Biochemist: The target is the small ribosomal subunit protein uS8 from Burkholderia cenocepacia, and the binder is an antibody Fv.

Target sequence: MSMSDPIADMLTRIRNAQMVEKVSVAMPSSKVKVAIAQVLKDEGYIDDFAVKAEGAKSELNIALKYYAGRPVIERLERVSKPGLRVYRGRNDIPQVMNGLGVAIVSTPKGVMTDRKARATGVGGEVICYVA

Starting design: VH: EVQLVQSGAEVKKPGSSVKVSCKASGGTFSGYGVSWVRQAPGQGLEWMGGIFPIFGITNYAQKFQGRVTITADESTSTAYMELSSLRSEDTAVYYCARENLNGPRYFESWGQGTLVTVSS VL: NFMLTQPHSVSESPGKTVTISCTRSSGDIGRYLVYWYQQRPGSAPTTVIYVNSNRPSGVPDRFSGSIDSSSNSASLTISGLKTEDEADYYCQSYDSSGSRVVFGGGTKLTVL

Computed backbone of the complex, before any changes:
């Protein structure tokens, strides 16, 4: 049941790890999860990530980021879900907290922020909001 | 259960460098962070820096920035700390300590310590 | 860029309770996580408290940690003191980046 939305599982693992102040969090790797982690790193929400072989499967490890005793990621919300997909054209991608956060969007040109999607002239599936 | 075994004591001259090793016996460094902490005779604990080998990320205390280099070799489960331009005040016992990156955040094990003596 | 200040020494009789303080010079101590270490003579440190108040497996419940926001300090409390508790005790916390470690100056506990 929880594996019906692996991205929701990823976001929940990050939130839970931050609540107990872990240095990092681990999860099964996938191309989409790695792409999301890359956006999080590029936007300064995590320190880094790495993919490590764990027998026949790959494991994604994310180095969590804290500042002034608090997680840098304050808000992490799943948007598009397997039972209710959310797509937006390039002009309809919402701003998160008036531009203080980001939306992560899956587009034909890759997984990117709302700002990059608008600049590139593409729309796509809104995966999550981050602030 | 996992023991951290450090290299042996060293006597060094001022201006030289020392490289202390820390090997995980019966385990791996995968999924662990390693810190280096020193203690001068009769003094308190002083954090020098640490490494997260899976990420290759290093962090150094500002006091040691430019003099300390911390590395890890995951294939041998060994971390290293190199301190350059040694002075007499660098005489200390040097400890390695590790934490599980995916478990409770604390130094769960410590090496036995390596005495480095800097004298002319 | 902060300091953790501990008393140089404390003493107390067996069976009694002692409290060792750790005061942070800047930033809210309750937000940066506090750790406590015991170091017996000639030995490496061991962790007795992590993340403010948690005990690693094997540490007796007579060791407890707390935070006092009004004084910007953490405390290690040891009840039912035993002679084997005689050691140096260090607090530790993180800087604002969360990646650099700072120790307090240490407190020598004597059990008389």
């Amino acid at each position: 049941m929880s594996m019906s939305d692996p991205i929701a599982d990823m976001l929940t693992r990050i939130r839970n790890a931050q609540m107990v102040e872990k240095v990092s969090v681990a999860m099964p790797s996938s191309k989409v999860k790695v792409a999301i982690a890359q956006v999080l790193k590029d936007e300064g929400y995590i320190d880094d990530f790495a993919v490590k072989a764990e027998g026949a499967k790959s494991e994604l490890n994310i180095a969590l980021k804290y500042y002034a005793g608090r997680p840098v990621i304050e808000r992490l919300e799943r948007v598009s879900k397997p039972g209710l997909r959310v797509y937006r054209g390039r002009n309809d991608i919402p701003q998160v907290m008036n531009g203080l956060g980001v939306a992560i969007v899956s587009t034909p040109k890759g997984v990117m922020t709302d700002r990059k999607a608008r600049a590139t002239g593409v729309g796509g599936e809104v995966i999550c909001y981050v602030a | 259960e996992v023991q951290l075994v450090q290299s042996g004591a060293e006597v060094k001259k001022p201006g030289s460098s020392v490289k202390v090793s820390c090997k995980a016996s019966g385990g791996t460094f995968s999924g662990y962070g390693v810190s280096w902490v020193r203690q001068a005779p009769g003094q308190g604990l002083e954090w020098m820096g640490g490494i997260f080998p899976i990420f290759g990320i290093t962090n150094y205390a500002q006091k040691f920035q430019g003099r300390v280099t911390i590395t890890a070799d995951e294939s041998t489960s060994t971390a290293y700390m190199e301190l350059s331009s040694l002075r007499s005040e660098d005489t200390a016992v040097y400890y390695c300590a590790r934490e599980n990156l995916n478990g409770p955040r604390y130094f769960e094990s410590w090496g036995q310590g390596t005495l480095v003596t800097v004298s002319s | 860029n902060f300091m953790l200040t501990q008393p140089h020494s404390v003493s107390e009789s067996p069976g009694k309770t002692v409290t060792i303080s750790c005061t942070r010079s800047s930033g809210d101590i309750g937000r940066y996580l506090v750790y406590w270490y015991q170091q017996r003579p000639g030995s490496a440190p061991t962790t007795v408290i992590y993340v403010n108040s948690n005990r690693p497996s094997g540490v007796p419940d007579r060791f407890s940690g707390s935070i006092d926001s009004s004084s910007n300090s953490a405390s290690l409390t040891i009840s039912g003191l035993k002679t084997e508790d005689e050691a140096d005790y260090y607090c530790q916390s993180y800087d604002s980046s969360g990646s650099r470690v700072v120790f307090g100056g240490g407190t020598k506990l004597t059990v008389l």

How does this antibody sit on its target?

Structural biologist: Every structure and outcome here is computed, and none has been tested by experiment. Numbering runs sequentially along each chain, without an antibody numbering scheme.

VH covers a group of target strands. In CDR-H2, Phe55 lies against the target's Ser24, Asp48 to Ala50 and Asn61 to Ala63, while VH Ile54 meets target Lys52 and Asn61. Target Val23 is surrounded by VH Phe52, Leu101 and Arg105, and CDR-H3 hydrogen-bonds to the neighbouring Lys22 and Ser24. VL takes the loops: its Leu33 rests on target Glu21, and its Arg31, Tyr32 and Ser96 hold the stretch from Ala68 to Arg70.

Biochemist: What happens with VL G98L, in CDR-L3?

Structural biologist: That design ranks worse than the start. VL Gly98 only grazes target Tyr66. Leucine adds bulk and restricts the backbone, but the complex cannot be placed reliably, so the contacts do not explain the drop. The start remains the current lead.

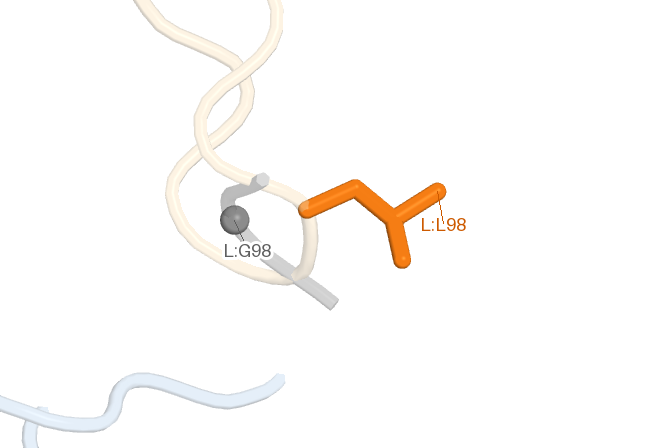
VL G98L, with the old side chain gray and the new one orange; target residues, blue in the close-ups, are too distant to be drawn here. The close-ups each come from a single predicted structure, whose polar contacts are dashed; a bond that most other predictions lack is treated as absent in the text.

Biochemist: And VL Y32N, in CDR-L1?

Structural biologist: It is predicted to weaken binding greatly. The tyrosine lies against target Ala68 and Gly69, small residues that let a flat ring approach the backbone. No dependable arrangement emerges with asparagine, which is probably too small and polar to cover that surface.

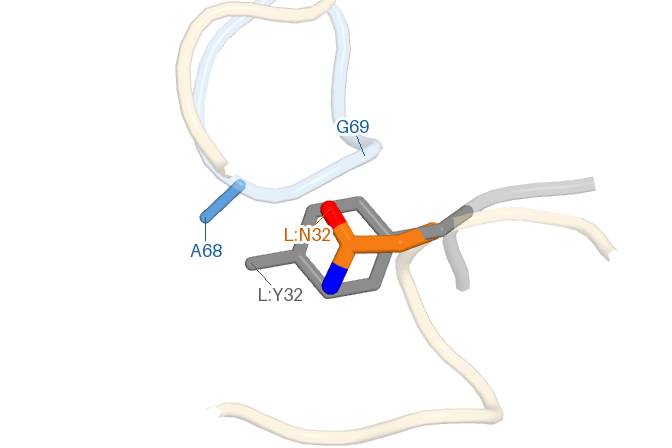
VL Y32N beside target Ala68 and Gly69.

Biochemist: What about VH N102Y/R105N, both in CDR-H3?

Structural biologist: The pair ranks far worse. In the current lead, the backbone of VH Asn102 hydrogen-bonds to target Lys22, and VH Arg105 leans on Val23. The variant's position is uncertain. Tyrosine may crowd the interface, or asparagine may lack arginine's reach, but the two effects cannot be separated.

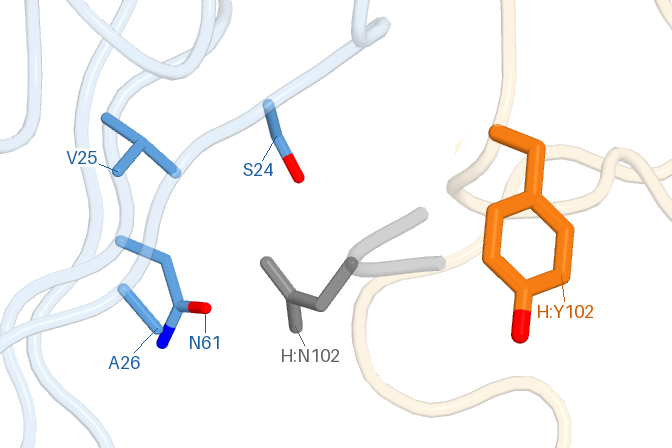
VH N102Y, laid onto the earlier design's pose, near target Ser24, Val25, Ala26 and Asn61.

Biochemist: How does VL R31K, in CDR-L1, fare?

Structural biologist: It is expected to reduce affinity. VL Arg31 hydrogen-bonds to the backbone of target Ala68 and lies against Arg70, despite their like charges. Lysine keeps the charge but lacks the flat guanidinium group, which suits both stacking and hydrogen bonding. That may be the cost, though there is no trustworthy pose to confirm it.

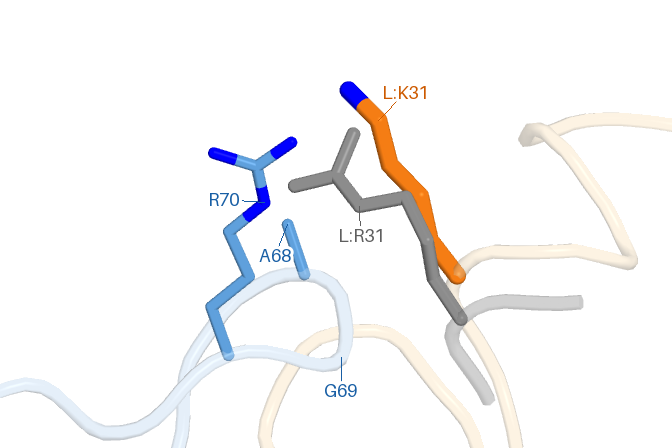
VL R31K with target Ala68, Gly69 and Arg70.

Biochemist: What does VH L101S/R105V do in CDR-H3?

Structural biologist: It is predicted to be very damaging. Both original side chains touch target Val23, and the backbone of VH Leu101 hydrogen-bonds to Ser24. The variant has no well-defined placement. Shortening both residues plausibly strips nonpolar cover from the valine, although neither mutation can be blamed alone.

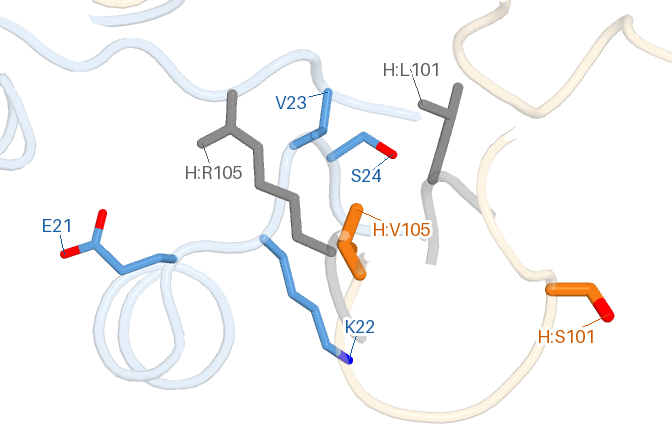
VH L101S/R105V, laid onto the earlier design's pose, with target Glu21, Lys22, Val23 and Ser24.

Biochemist: And VH F52M in CDR-H2, together with VL L33Q in CDR-L1?

Structural biologist: This design ranks far better and becomes the current lead, so both mutations carry forward. VH Met52 keeps the contact that phenylalanine made with target Val23, using a more flexible nonpolar chain. VL Gln33 still rests against target Glu21 and now hydrogen-bonds to it as well. An amide is a more natural partner for a carboxylate than leucine is, which may contribute, but the gain belongs to the pair.

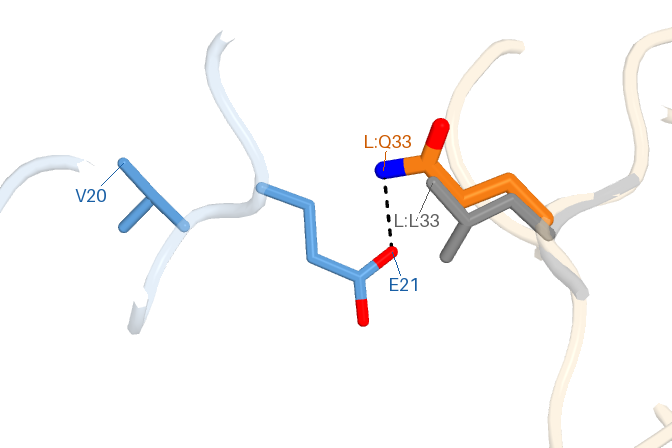
VL L33Q next to target Val20 and Glu21.

Biochemist: On that background, what comes of VH R105Y?

Structural biologist: A large loss of affinity is expected. VH Arg105 flanks target Val23, and with tyrosine there the complex is too uncertain to read. A rigid ring may be a poor substitute for a long, flexible, charged chain. The designs with asparagine or valine here also fell, but this one isolates the position.

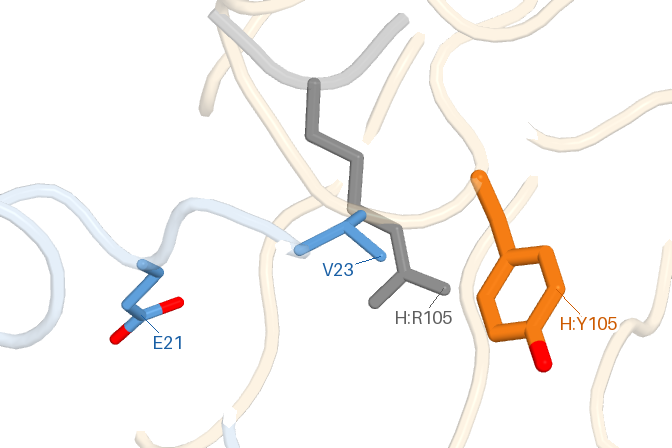
VH R105Y, laid onto the earlier design's pose, near target Glu21 and Val23.

Biochemist: What about VH G103Q, also in CDR-H3?

Structural biologist: It ranks far below the current lead. The glycine just brushes target Lys22, and glutamine does little more at Val23. The larger change is in its neighbours. VH Leu101 trades its hydrogen bonds with target Ser24 for a backbone bond with Val23, and VH Asn102 loses its bond to Lys22. Glycine probably permits a loop shape that keeps these partners aligned.

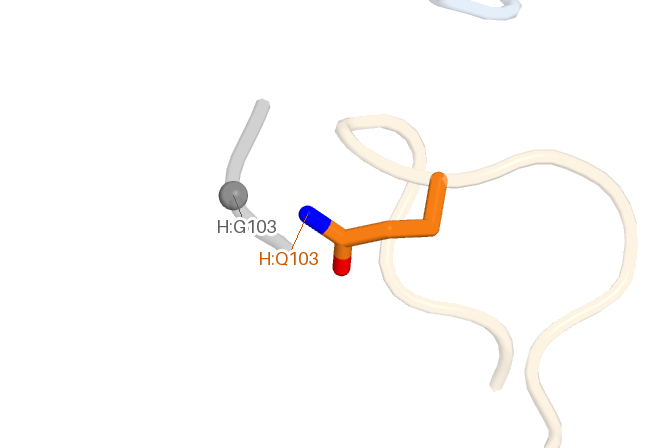
VH G103Q, with the old binder laid onto the new pose and no target residue near enough to draw.

Biochemist: How does VL G98L fare in the current lead?

Structural biologist: Here it is predicted to strengthen binding greatly, and this design takes over as the current lead. The glycine had no consistent target contact, whereas leucine nestles against Glu21, Tyr66 and Gly69. New hydrogen bonds also run from VH Arg105 to the backbone of target Glu21, and from VL Ser96 to that of Ala68. Leucine seems to fill a space between the target's loops.

The same mutation ranked worse in the starting design, so its value depends on VH F52M, VL L33Q or both.

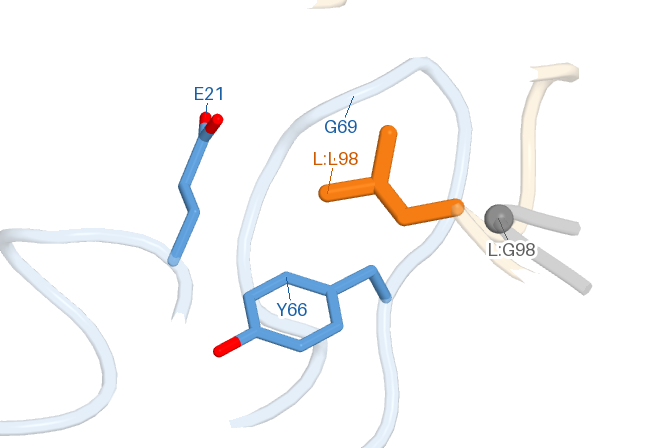
VL G98L with target Glu21, Tyr66 and Gly69.

Biochemist: What is the effect of VH L101M?

Structural biologist: The design ranks worse. Methionine keeps leucine's contact with target Val23 and the hydrogen bonds to Ser24, even adding a backbone bond with Val23. However, VH Asn102 loses a hydrogen bond that it makes to the backbone of target Val25 in the current lead. The longer, unbranched chain may shift the loop, gaining in one place at the expense of another.

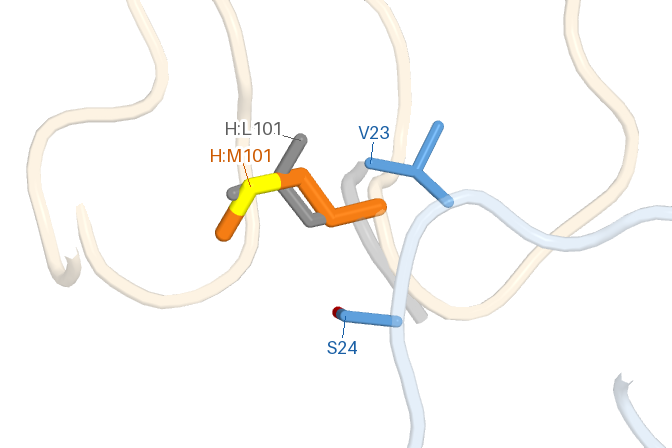
VH L101M beside target Val23 and Ser24.

Biochemist: And VH L101F?

Structural biologist: Phenylalanine is predicted to be highly damaging. No reliable pose shows whether leucine's contacts with target Val23 and Ser24 survive. The ring may be too bulky where the backbones come so close. Together with the serine and methionine designs, this suggests that leucine's shape matters as well as its nonpolar character.

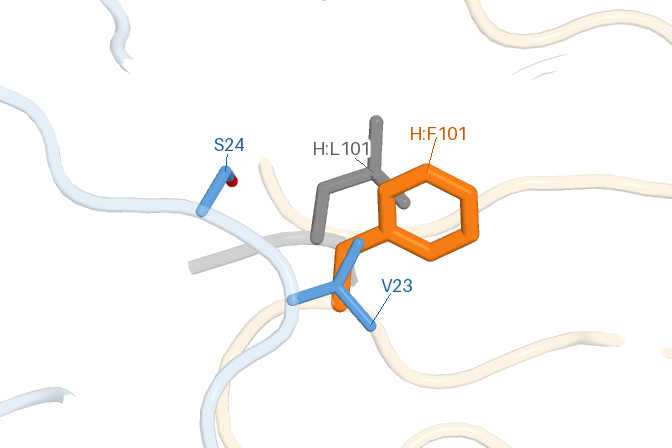
VH L101F beside target Val23 and Ser24.

Biochemist: What happens with VL Y32W/L98I?

Structural biologist: That combination ranks far worse. Tryptophan covers target Ala68 and Gly69 as tyrosine did. Isoleucine keeps leucine's contact with Tyr66, but meets Val23 in place of Glu21 and Gly69. Meanwhile, VL Ser96 loses its hydrogen bonds to target Ala68 and Gly69. The larger ring or isoleucine's branch near the backbone could displace CDR-L3, and this design cannot tell us which.

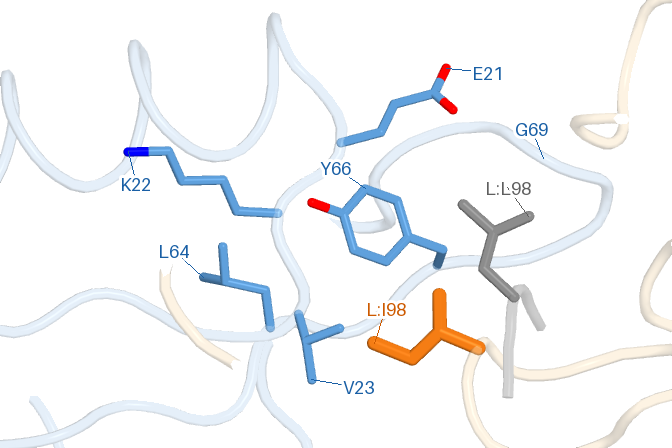
VL L98I among target Glu21, Lys22, Val23, Leu64, Tyr66 and Gly69.

Biochemist: How about VL R31Q?

Structural biologist: It is predicted to weaken binding. In the current lead, the notable feature of VL Arg31 is its closeness to the like-charged target Arg70. Glutamine removes that pairing and makes only glancing contact with Glu21 and Ala68 to Arg70. Relieving repulsion would ordinarily help, so the contacts do not account for this result.

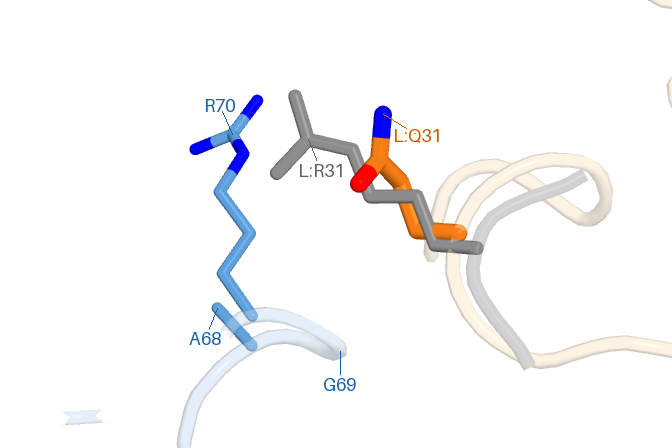
VL R31Q near target Ala68, Gly69 and Arg70.

Biochemist: And VL Q33M/S97I, in CDR-L1 and CDR-L3?

Structural biologist: Together they are expected to reduce affinity sharply. Methionine still touches target Glu21 but gives up glutamine's hydrogen bond. VL Ser97 only skimmed target Tyr66, and isoleucine settles against Tyr67. Hydrogen bonds to the target backbone also disappear: VH Asn102 to Val25, VH Arg105 to Glu21, and the backbone of VL Ser96 to Ala68. The new nonpolar contact apparently cannot offset a disturbed polar network, though either mutation could be responsible.

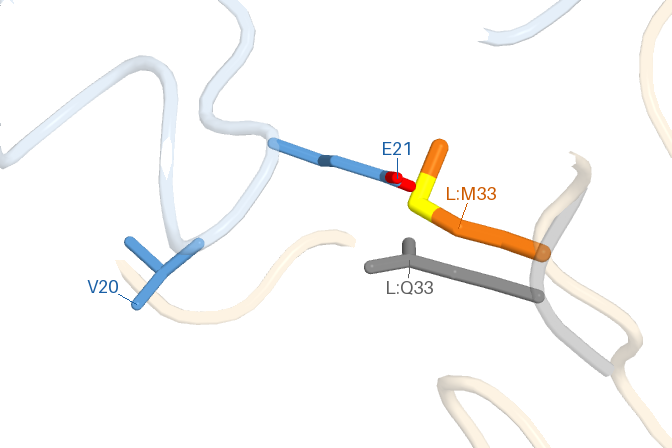
VL Q33M next to target Val20 and Glu21.

Biochemist: Which design ranks best overall?

Structural biologist: The one with VH F52M and VL L33Q/G98L. It ranks far better than the start, and its interface is predicted with confidence.

Final design: VH: EVQLVQSGAEVKKPGSSVKVSCKASGGTFSGYGVSWVRQAPGQGLEWMGGIMPIFGITNYAQKFQGRVTITADESTSTAYMELSSLRSEDTAVYYCARENLNGPRYFESWGQGTLVTVSS VL: NFMLTQPHSVSESPGKTVTISCTRSSGDIGRYQVYWYQQRPGSAPTTVIYVNSNRPSGVPDRFSGSIDSSSNSASLTISGLKTEDEADYYCQSYDSSLSRVVFGGGTKLTVL

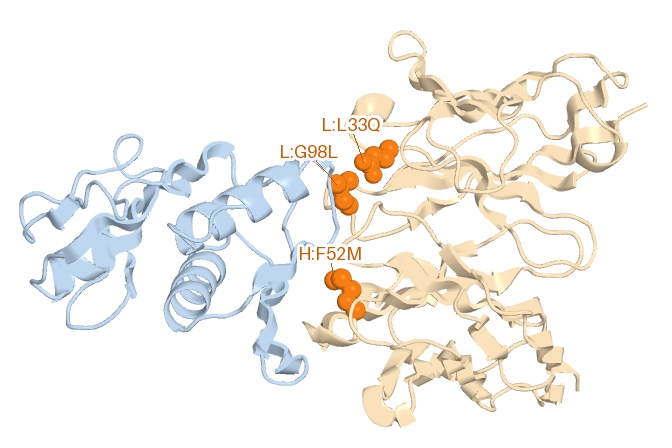
The whole final complex, with the target pale blue, the binder pale orange, and the side chains from VH F52M and VL L33Q/G98L as orange spheres.

Biochemist: So what does this target want from a binder?

Structural biologist: The predictions favor close cover of target Val23 by a flexible VH Met52, a branched Leu101 and a long Arg105. They also favor a CDR-H3 that hydrogen-bonds along target Glu21 to Val25, with asparagine at VH 102 and glycine at 103. Nonpolar VH Ile54 and Phe55 cover the strands, and VH framework Glu74 forms a salt bridge with target Lys52, although no mutation tests these positions.

In VL, they favor a hydrogen-bond donor, Gln33, facing target Glu21, and Tyr32 and Ser96 against Ala68 and Gly69. Leucine at VL 98 reaches between target Glu21 and Tyr66, but helps only on the background with VH Met52 and VL Gln33. Arginine is preferred at VL 31 despite the nearby positive charge.

They argue against aromatic replacements at VH 101 or 105, a small polar residue at VL 32, and any added contact that costs the existing hydrogen bonds to the target's backbone.